Mutating a nanobody against a Streptomycetaceae deaminase

The target is a deaminase from Streptomycetaceae: MPHTVSTLLVDRTVYTQSNVLGEGDPELHSAVQEFLDGLPPYQREPFAARCAETGLISDVLHRLDEQRGDGGEITLDEARPHFAESWISSIAVRPDDEQEHGKPVAPCRSCAALLAELGVEVVEVGQR

The starting nanobody, numbered sequentially along its chain: EVQLVESGGGLVQAGGSLRLSCVASGIISSYDFMAWYRQPPGNERDWVATIVLERSKYADSVKGRFTVSRDNAKNTLYLQMNSLEPEDTATYYCWDQLNIIWGQGTLVTVSS

The two are predicted to dock like this:
Amino acid sequence: MPHTVSTLLVDRTVYTQSNVLGEGDPELHSAVQEFLDGLPPYQREPFAARCAETGLISDVLHRLDEQRGDGGEITLDEARPHFAESWISSIAVRPDDEQEHGKPVAPCRSCAALLAELGVEVVEVGQR
Amino acid sequence: EVQLVESGGGLVQAGGSLRLSCVASGIISSYDFMAWYRQPPGNERDWVATIVLERSKYADSVKGRFTVSRDNAKNTLYLQMNSLEPEDTATYYCWDQLNIIWGQGTLVTVSS
């Protein structure tokens, strides 16, 4: 069972992904990987590549590359307008713990930095 | 096991109103990202509206006419549809983030 499910609403499309469990790091879009690698040490989380948030962002960037069709890879600066007014919500998946199941999960430091760079709003941090 | 059951669809004249309900048969989170989609005949399923906590967003084609809401005490998601147009004809589905499941759908037909 995944530990977290994240849902990203961007440009009228809803994407859903859980965090990666088990073996190997996923293959992320180069812009995401370069951003994570460029973070200062105090913001680096070794598991950031496995987070649902990074995977969701990577998937959207790959789709934008396909839509452009020029063989290039979109940069975060180029992608930022596509994330205007975007929302992301991450929740815990704890089927054996009714009190924790479905509670909001804050993004890790690395994912929070990536989301902020793109202007994606994390919904659960607002008023209860 | 959680199931989602939509209801409230039917035949309505253009300009009319309907309220759809989506009842969950199990536990859903009050923070849960829930959504309405619709599938017009012969077309793909399109996003209509989303609610998370007390915040909502709408597709441009329904803004100002549709309102999504929920009653967490009843485990129910609602879609109030006003000023219906023939292009709103579709099977309407609800979707739940926590369980990653769809309902079975409820058909809305808007006649001119």

All structures and mutation effects described here are inferred from computational predictions, not measured.

1. Problem: The starting nanobody is the first template, meaning the best design so far. Its Arg55, in binding loop CDR2, lies against target Trp87 and forms a salt bridge with Glu121. Its Gln97, in CDR3, hydrogen-bonds to target Thr7 and the backbone of Val5 and Ser89. What do Arg55→Ile and Gln97→Lys do together? Solution: They are predicted to weaken binding greatly and are dropped. The variant cannot be placed reliably on the target, so its contacts are unknown. Isoleucine cannot form a salt bridge, and lysine cannot accept hydrogen bonds as glutamine does, so either mutation could be responsible.

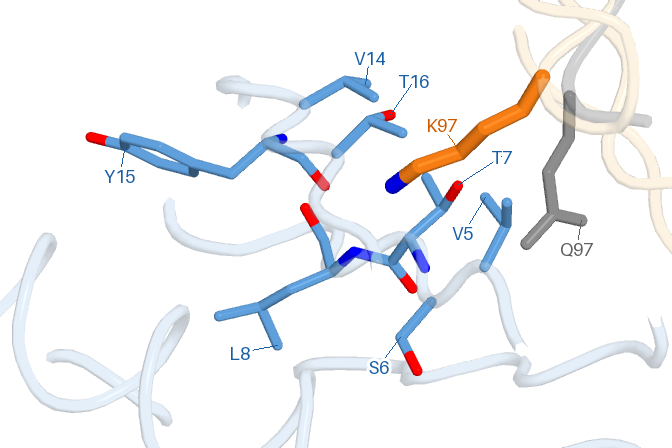
Gln97→Lys overlaid on the template's pose near target Val5 and Thr7, with the old side chain gray, the new one orange and target residues blue. Only one of the repeated predictions is pictured each time, with dashes for its possible hydrogen bonds; the text follows the consensus of the predictions, so the two can differ.

2. Problem: Binder Tyr31, in CDR1, rests against Pro104 in a target loop. How does Tyr31→Trp fare? Solution: It scores far below the template, which is retained. No dependable binding arrangement emerges. Aromatic rings often stack well on proline, but the larger indole may not fit here.

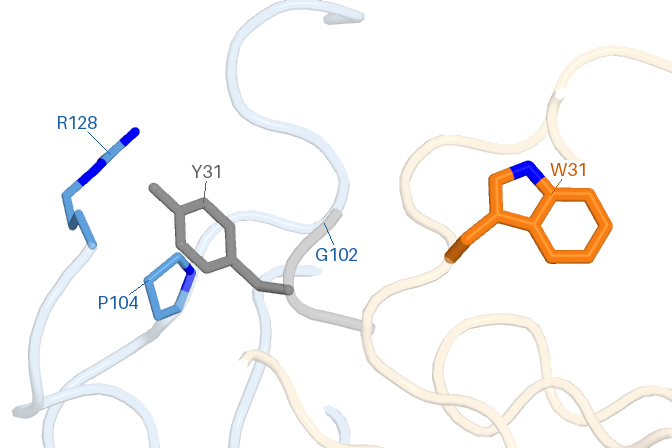
Tyr31→Trp overlaid on the template's pose, beside target Gly102, Pro104 and Arg128.

3. Problem: Tyr31→Leu replaces the same binder ring on target Pro104 with a branched hydrocarbon. What follows? Solution: Predicted binding is sharply reduced, and tyrosine stays. The variant's placement is uncertain, but the result suggests that hydrophobic character alone is not enough at this position.

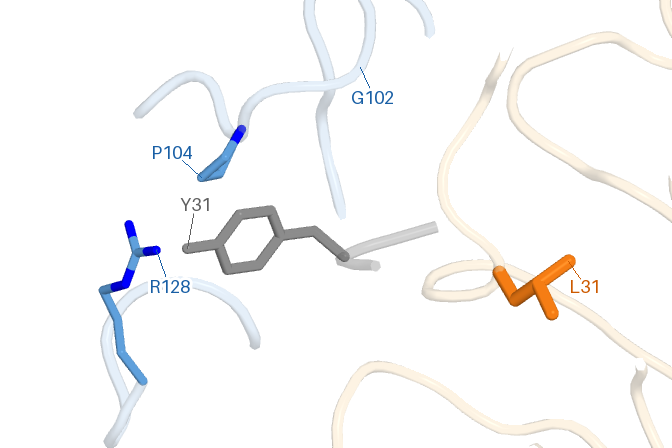
Tyr31→Leu superimposed on the template's pose, near target Gly102 and Pro104.

4. Problem: Tyr31→Arg puts a long, positive side chain where the binder meets target Pro104. What is the effect? Solution: The mutation is predicted to be very damaging and is discarded. There is no trustworthy complex to inspect. Arginine has a flat tip, but its flexibility and charge may make it a poor substitute for the ring.

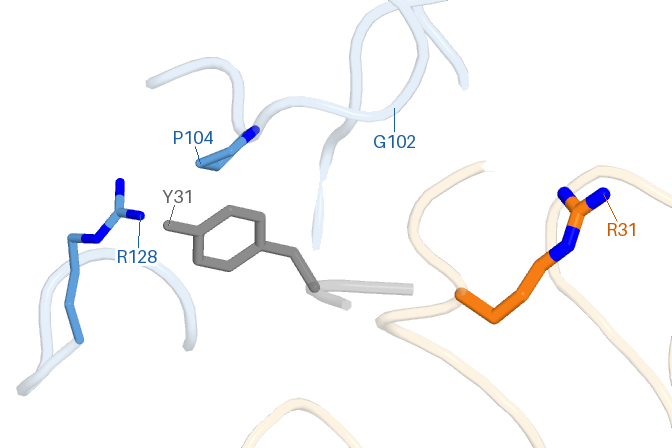
Tyr31→Arg laid onto the template's pose, with target Pro104 and Arg128.

5. Problem: Binder Leu98, in CDR3, nestles against target Ile91, on a strand, and His101 and Gly102, in a loop. How does Leu98→Tyr compare? Solution: This variant scores far below the template, so leucine remains. Its binding geometry is unresolved. A long, rigid ring is plausibly too large for the space between strand and loop.

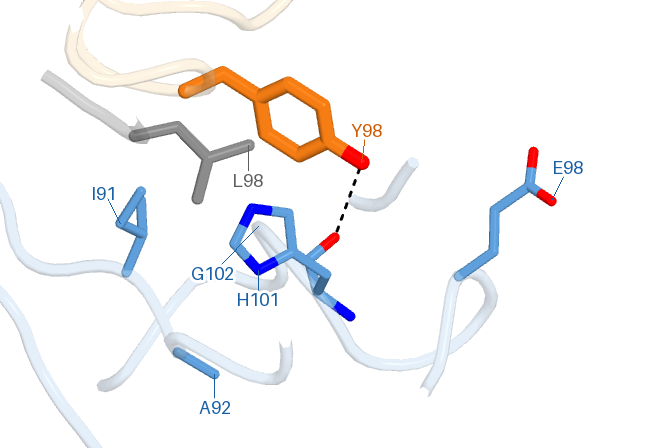
Leu98→Tyr among target Ile91, His101 and Gly102.

6. Problem: Tyr31→Asp exchanges the binder ring lying on target Pro104 for a short, negative side chain. What happens? Solution: Predicted binding falls steeply, and the template stands. No reliable contacts can be read. Aspartate offers proline little nonpolar surface, and the substitutions so far suggest that tyrosine's particular size and shape matter.

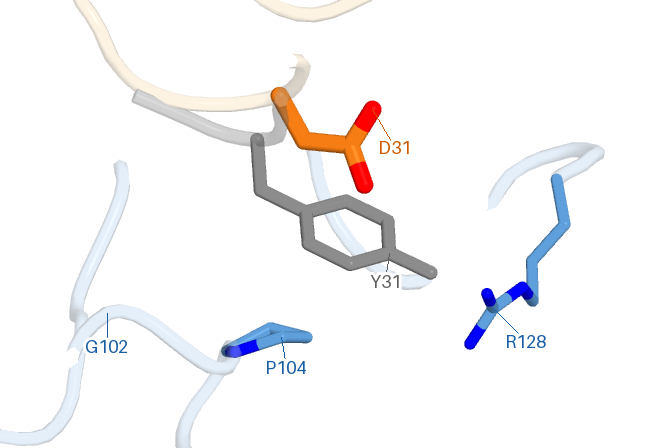
Tyr31→Asp overlaid on the template's pose, next to target Gly102 and Pro104.

7. Problem: Binder Ser56, in CDR2, only grazes target Trp87. What does Ser56→Phe do? Solution: It is predicted to weaken binding severely and is not kept. The nanobody has no well-defined placement, so nothing shows the two rings stacking. The added bulk may instead disturb CDR2, where the neighbouring Arg55 and Lys57 already cover target Trp87.

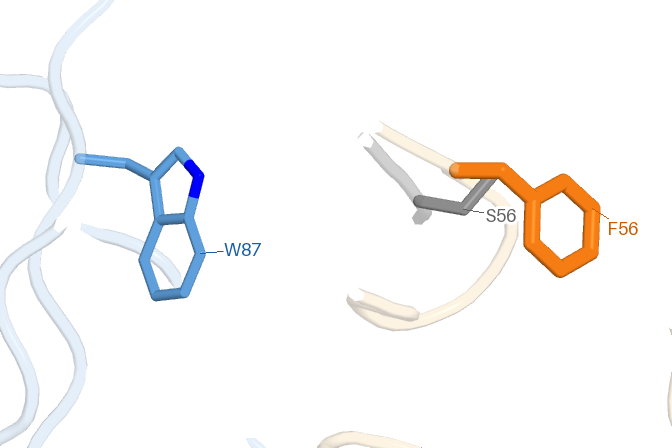
Ser56→Phe beside target Trp87.

8. Problem: Binder Lys57, in CDR2, lies along target Leu9 and Trp87 and hydrogen-bonds to the backbone of Glu85. What comes of Lys57→Gly? Solution: Predicted binding is greatly reduced, so lysine is retained. The modelled complex is too uncertain to interpret. Glycine has no side chain to make those contacts and may also loosen the loop.

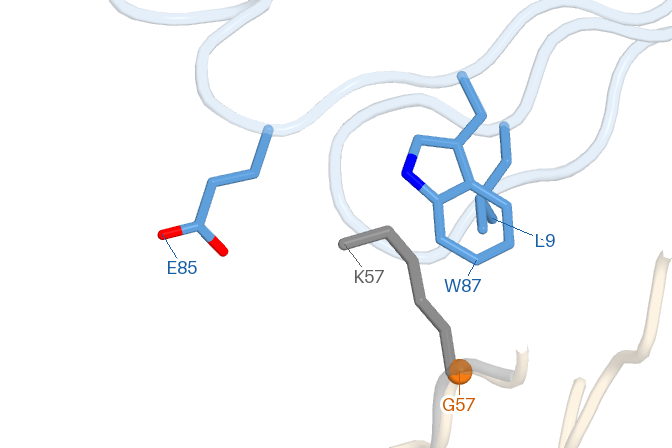
Lys57→Gly laid onto the template's pose, with target Leu9, Glu85 and Trp87.

9. Problem: Lys57→Arg places a different positive group on the binder residue that contacts target Leu9, Glu85 and Trp87. How does it score? Solution: Far below the template, which stays. Again the new contacts cannot be assigned. Charge alone seems insufficient, and lysine's slender chain may fit where arginine's broad tip does not.

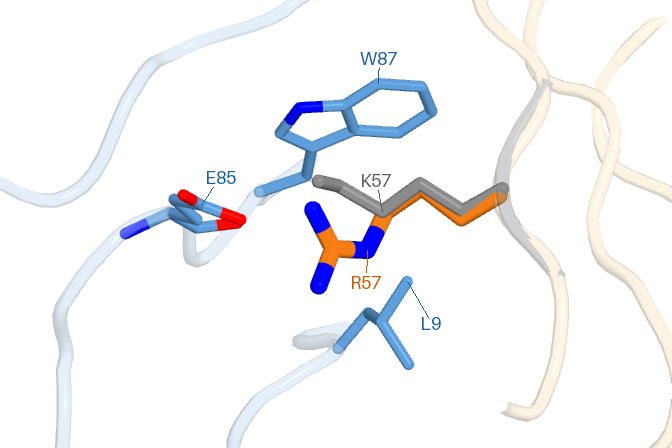
Lys57→Arg superimposed on the template's pose, near target Leu9, Glu85 and Trp87.

10. Problem: Binder Arg55 leans on target Trp87 and pairs with the charge of Glu121. What is the result of Arg55→Tyr? Solution: It is predicted to weaken binding, and arginine stays. The variant's orientation is uncertain. Tyrosine could in principle lie against tryptophan, but it cannot supply the salt bridge, a likely reason for the loss.

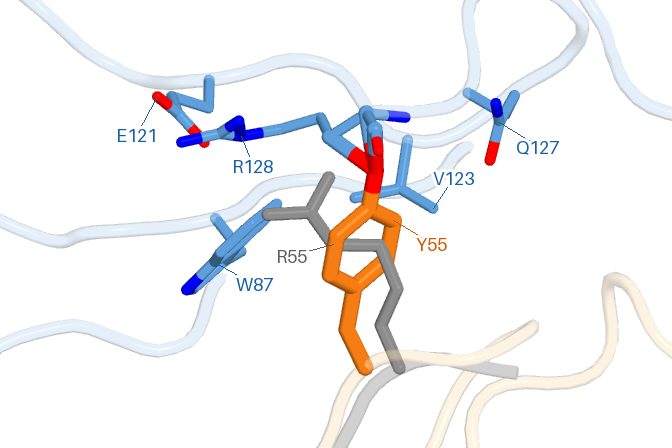
Arg55→Tyr with target Trp87, Glu121 and Val123.

11. Problem: In the binder's CDR2, Thr50 brushes target Val14, and Ser56 brushes target Trp87. What do Thr50→Ile and Ser56→Thr do together? Solution: Predicted binding is improved, and both enter the template. Ile50 now presses against target Leu9, while Thr56 still only skims Trp87. Binder Trp47 gains a hydrogen bond to the backbone of target Arg12, and binder Lys57 loses its bond to target Glu85. The new hydrophobic contact is a plausible cause, although neither mutation is tested alone.

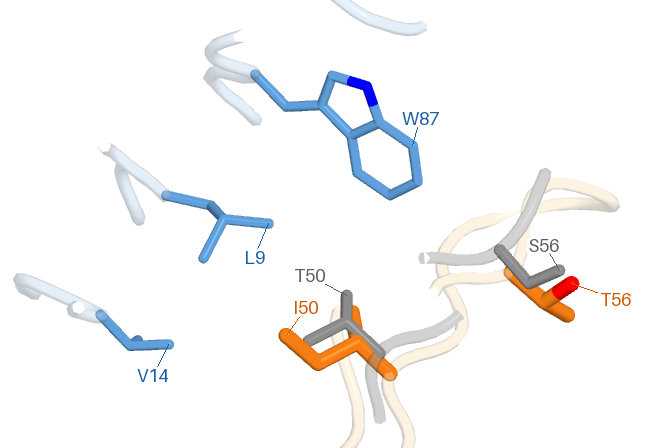
Thr50→Ile and Ser56→Thr with target Leu9, Val14 and Trp87.

12. Problem: In this template, CDR2 residue Leu53 makes only glancing contact with target Val123 and Glu124. How does Leu53→Asp fare? Solution: It is predicted to be advantageous and is carried forward. Asp53 lightly touches target Val125 and Gly126. Elsewhere, binder framework residue Asp46 gains a salt bridge with target Arg12, and binder Lys57 recovers its bond to the target Glu85 backbone. A polar residue may suit this loosely packed position, but its own contacts do not explain the gain.

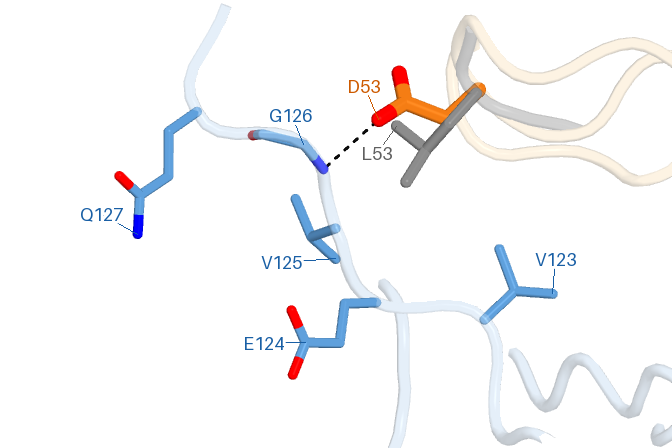
Leu53→Asp alongside target Val123, Glu124, Val125 and Gly126.

13. Problem: Binder Ser29, in CDR1, sits against target Gly102 and hydrogen-bonds to its backbone. Binder Ile100, in CDR3, covers target Val5 and Thr16. What follows from Ser29→Val with Ile100→Thr? Solution: The pair scores below the template and is set aside. Val29 hardly reaches target Gly102, and Thr100 makes no consistent contact. Valine lacks serine's hydroxyl, and threonine has less nonpolar surface than isoleucine, so either or both may contribute.

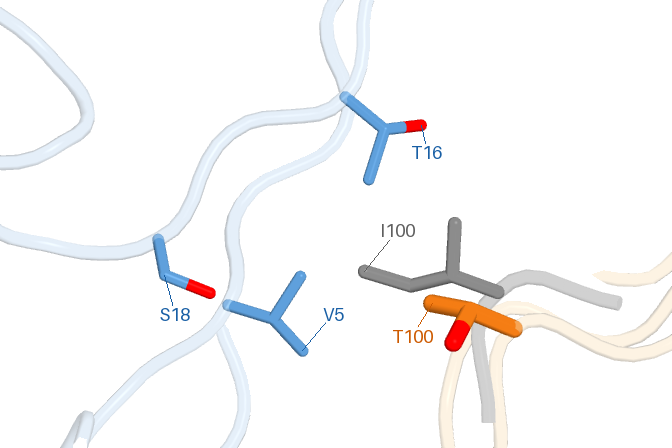
Ile100→Thr near target Val5, Thr16 and Ser18.

14. Problem: Binder Tyr31 now lies against target Pro104 and Val125, while its CDR1 neighbour Asp32 just reaches target Ile91. What is the effect of Tyr31→Ile with Asp32→Trp? Solution: Together they are predicted to be highly damaging, and neither is kept. Trp32 takes over the contacts with target Pro104 and Val125, leaving Ile31 without a stable partner. Binder Ser29 shifts its hydrogen bond from the backbone of target Gly102 to that of His101, and binder Phe33 loses contact with target Val14. A ring next door apparently cannot stand in for Tyr31, though the two mutations' effects cannot be separated.

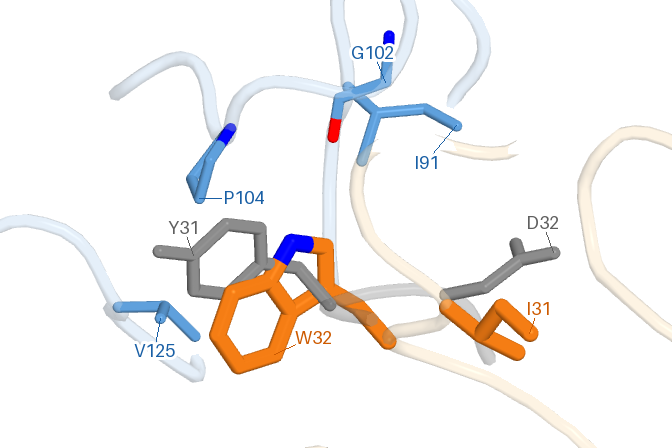
Tyr31→Ile and Asp32→Trp with target Ile91, Gly102, Pro104 and Val125.

15. Problem: Binder Glu54, in CDR2, has a marginal contact with target Arg128. What does removing its charge with Glu54→Gln do? Solution: Predicted binding is essentially unchanged, and the template keeps glutamate. Gln54 has no persistent contact with the target. The nearby opposite charges probably contribute little, as is common for loose pairs exposed to water.

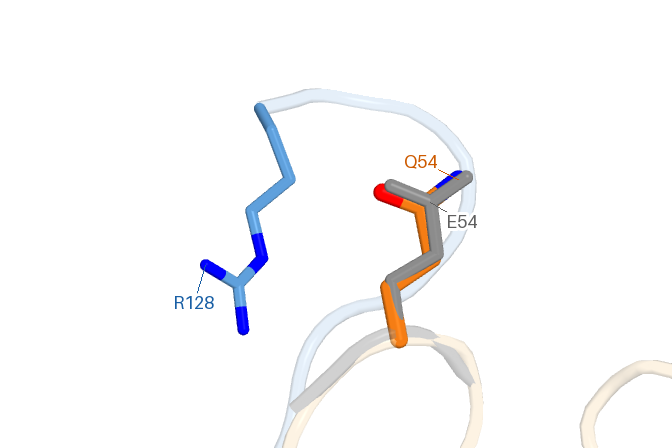
Glu54→Gln beside target Arg128.

16. Problem: Leu98→Asn puts a polar side chain of similar size where the binder meets target Ile91, His101 and Gly102. How does it compare? Solution: Predicted binding is reduced, so leucine stays. Asn98 only skims target Val5, Ile91, Val93 and His101. Binder Trp95 gains contact with target Val14, but target Val5 loses both its hydrogen bond with binder Gln97 and its packing with binder Ile100. Taken with the tyrosine result, this suggests a site suited to a medium-sized nonpolar group.

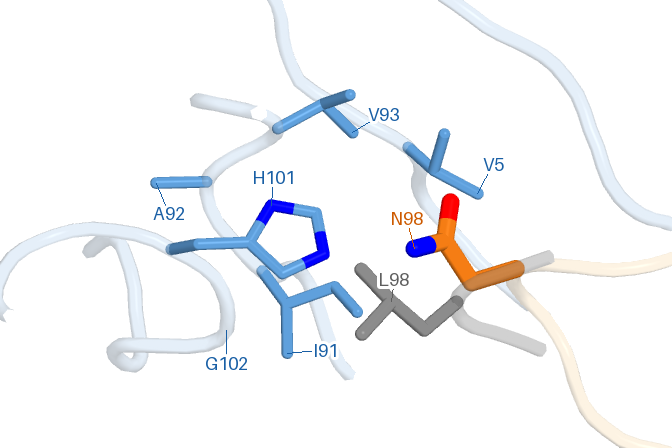
Leu98→Asn among target Val5, Ile91, Val93 and His101.

17. Problem: Binder Phe33, in CDR1, rests on the target's strands at Thr7 and Val14. What happens with Phe33→Trp? Solution: It is predicted to strengthen binding and joins the template. Trp33 spans target Thr7, Leu9, Trp87, Ile88 and Ser89. Binder Arg55 gains contact with target Val123, while binder Ile50 and Gln97 stop packing against target Leu9 and Val5, respectively. The larger ring probably helps by covering neighbouring strands more fully.

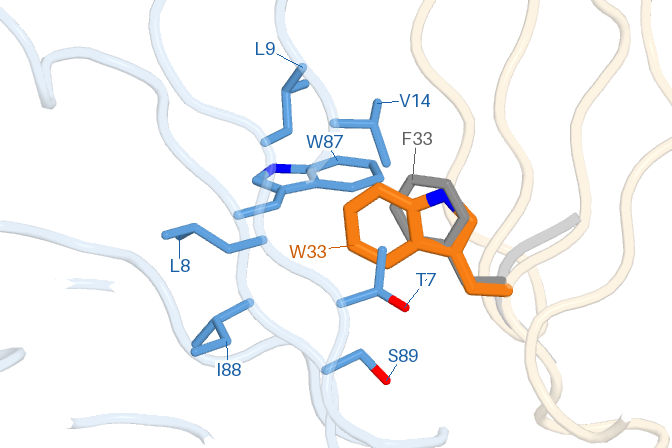
Phe33→Trp with target Thr7, Leu9, Val14, Trp87, Ile88 and Ser89.

The best design overall carries Phe33→Trp, Thr50→Ile, Leu53→Asp and Ser56→Thr. It scores far above the starting nanobody, and its interface is predicted with confidence.

Its sequence is: EVQLVESGGGLVQAGGSLRLSCVASGIISSYDWMAWYRQPPGNERDWVAIIVDERTKYADSVKGRFTVSRDNAKNTLYLQMNSLEPEDTATYYCWDQLNIIWGQGTLVTVSS

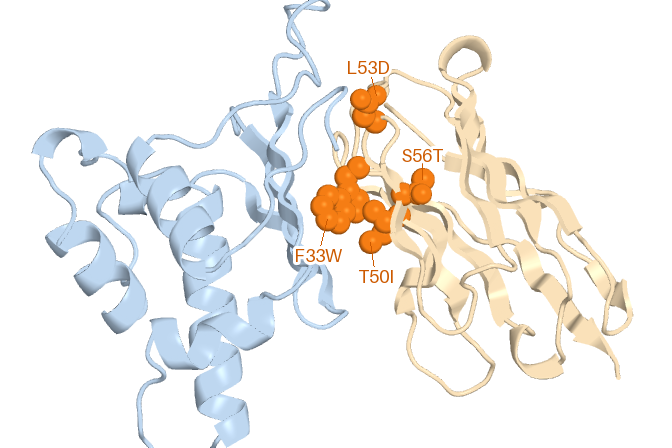
The whole final complex, with the target pale blue, the binder pale orange and side chains that differ from the start as orange spheres.

Against this target, the predictions favor a binder that covers the exposed strands with large rings. Binder Trp33 reaches from target Thr7 and Leu9 to Trp87, binder Trp47 meets target Leu9 and Arg12, and binder Trp95 meets target Thr7 and Thr16. The binder's Gln97 adds an amide that hydrogen-bonds to the strand backbones, while its aliphatic Leu98 and Ile100 cover target Ile91 and Val5, respectively.

Around this core, the predictions favor binder Tyr31 on target Pro104, the binder's Ser29 hydroxyl at target Gly102, and binder Val52, Arg55 and Lys57 around target Trp87. Salt bridges join binder Arg55 to target Glu121 and binder Asp46 to target Arg12. Aspartate is preferred to leucine at binder position 53, where in the final complex it hydrogen-bonds to the backbone of target Gly126. Support for binder Asp46, Trp47, Val52 and Trp95 comes from modelled contacts alone, and positions 29, 50, 97 and 100 are changed only alongside another mutation.

The predictions argue against replacing binder Tyr31 or Lys57, even with similar residues, removing the charge at position 55, putting a bulky ring at 56, or making 98 aromatic or polar.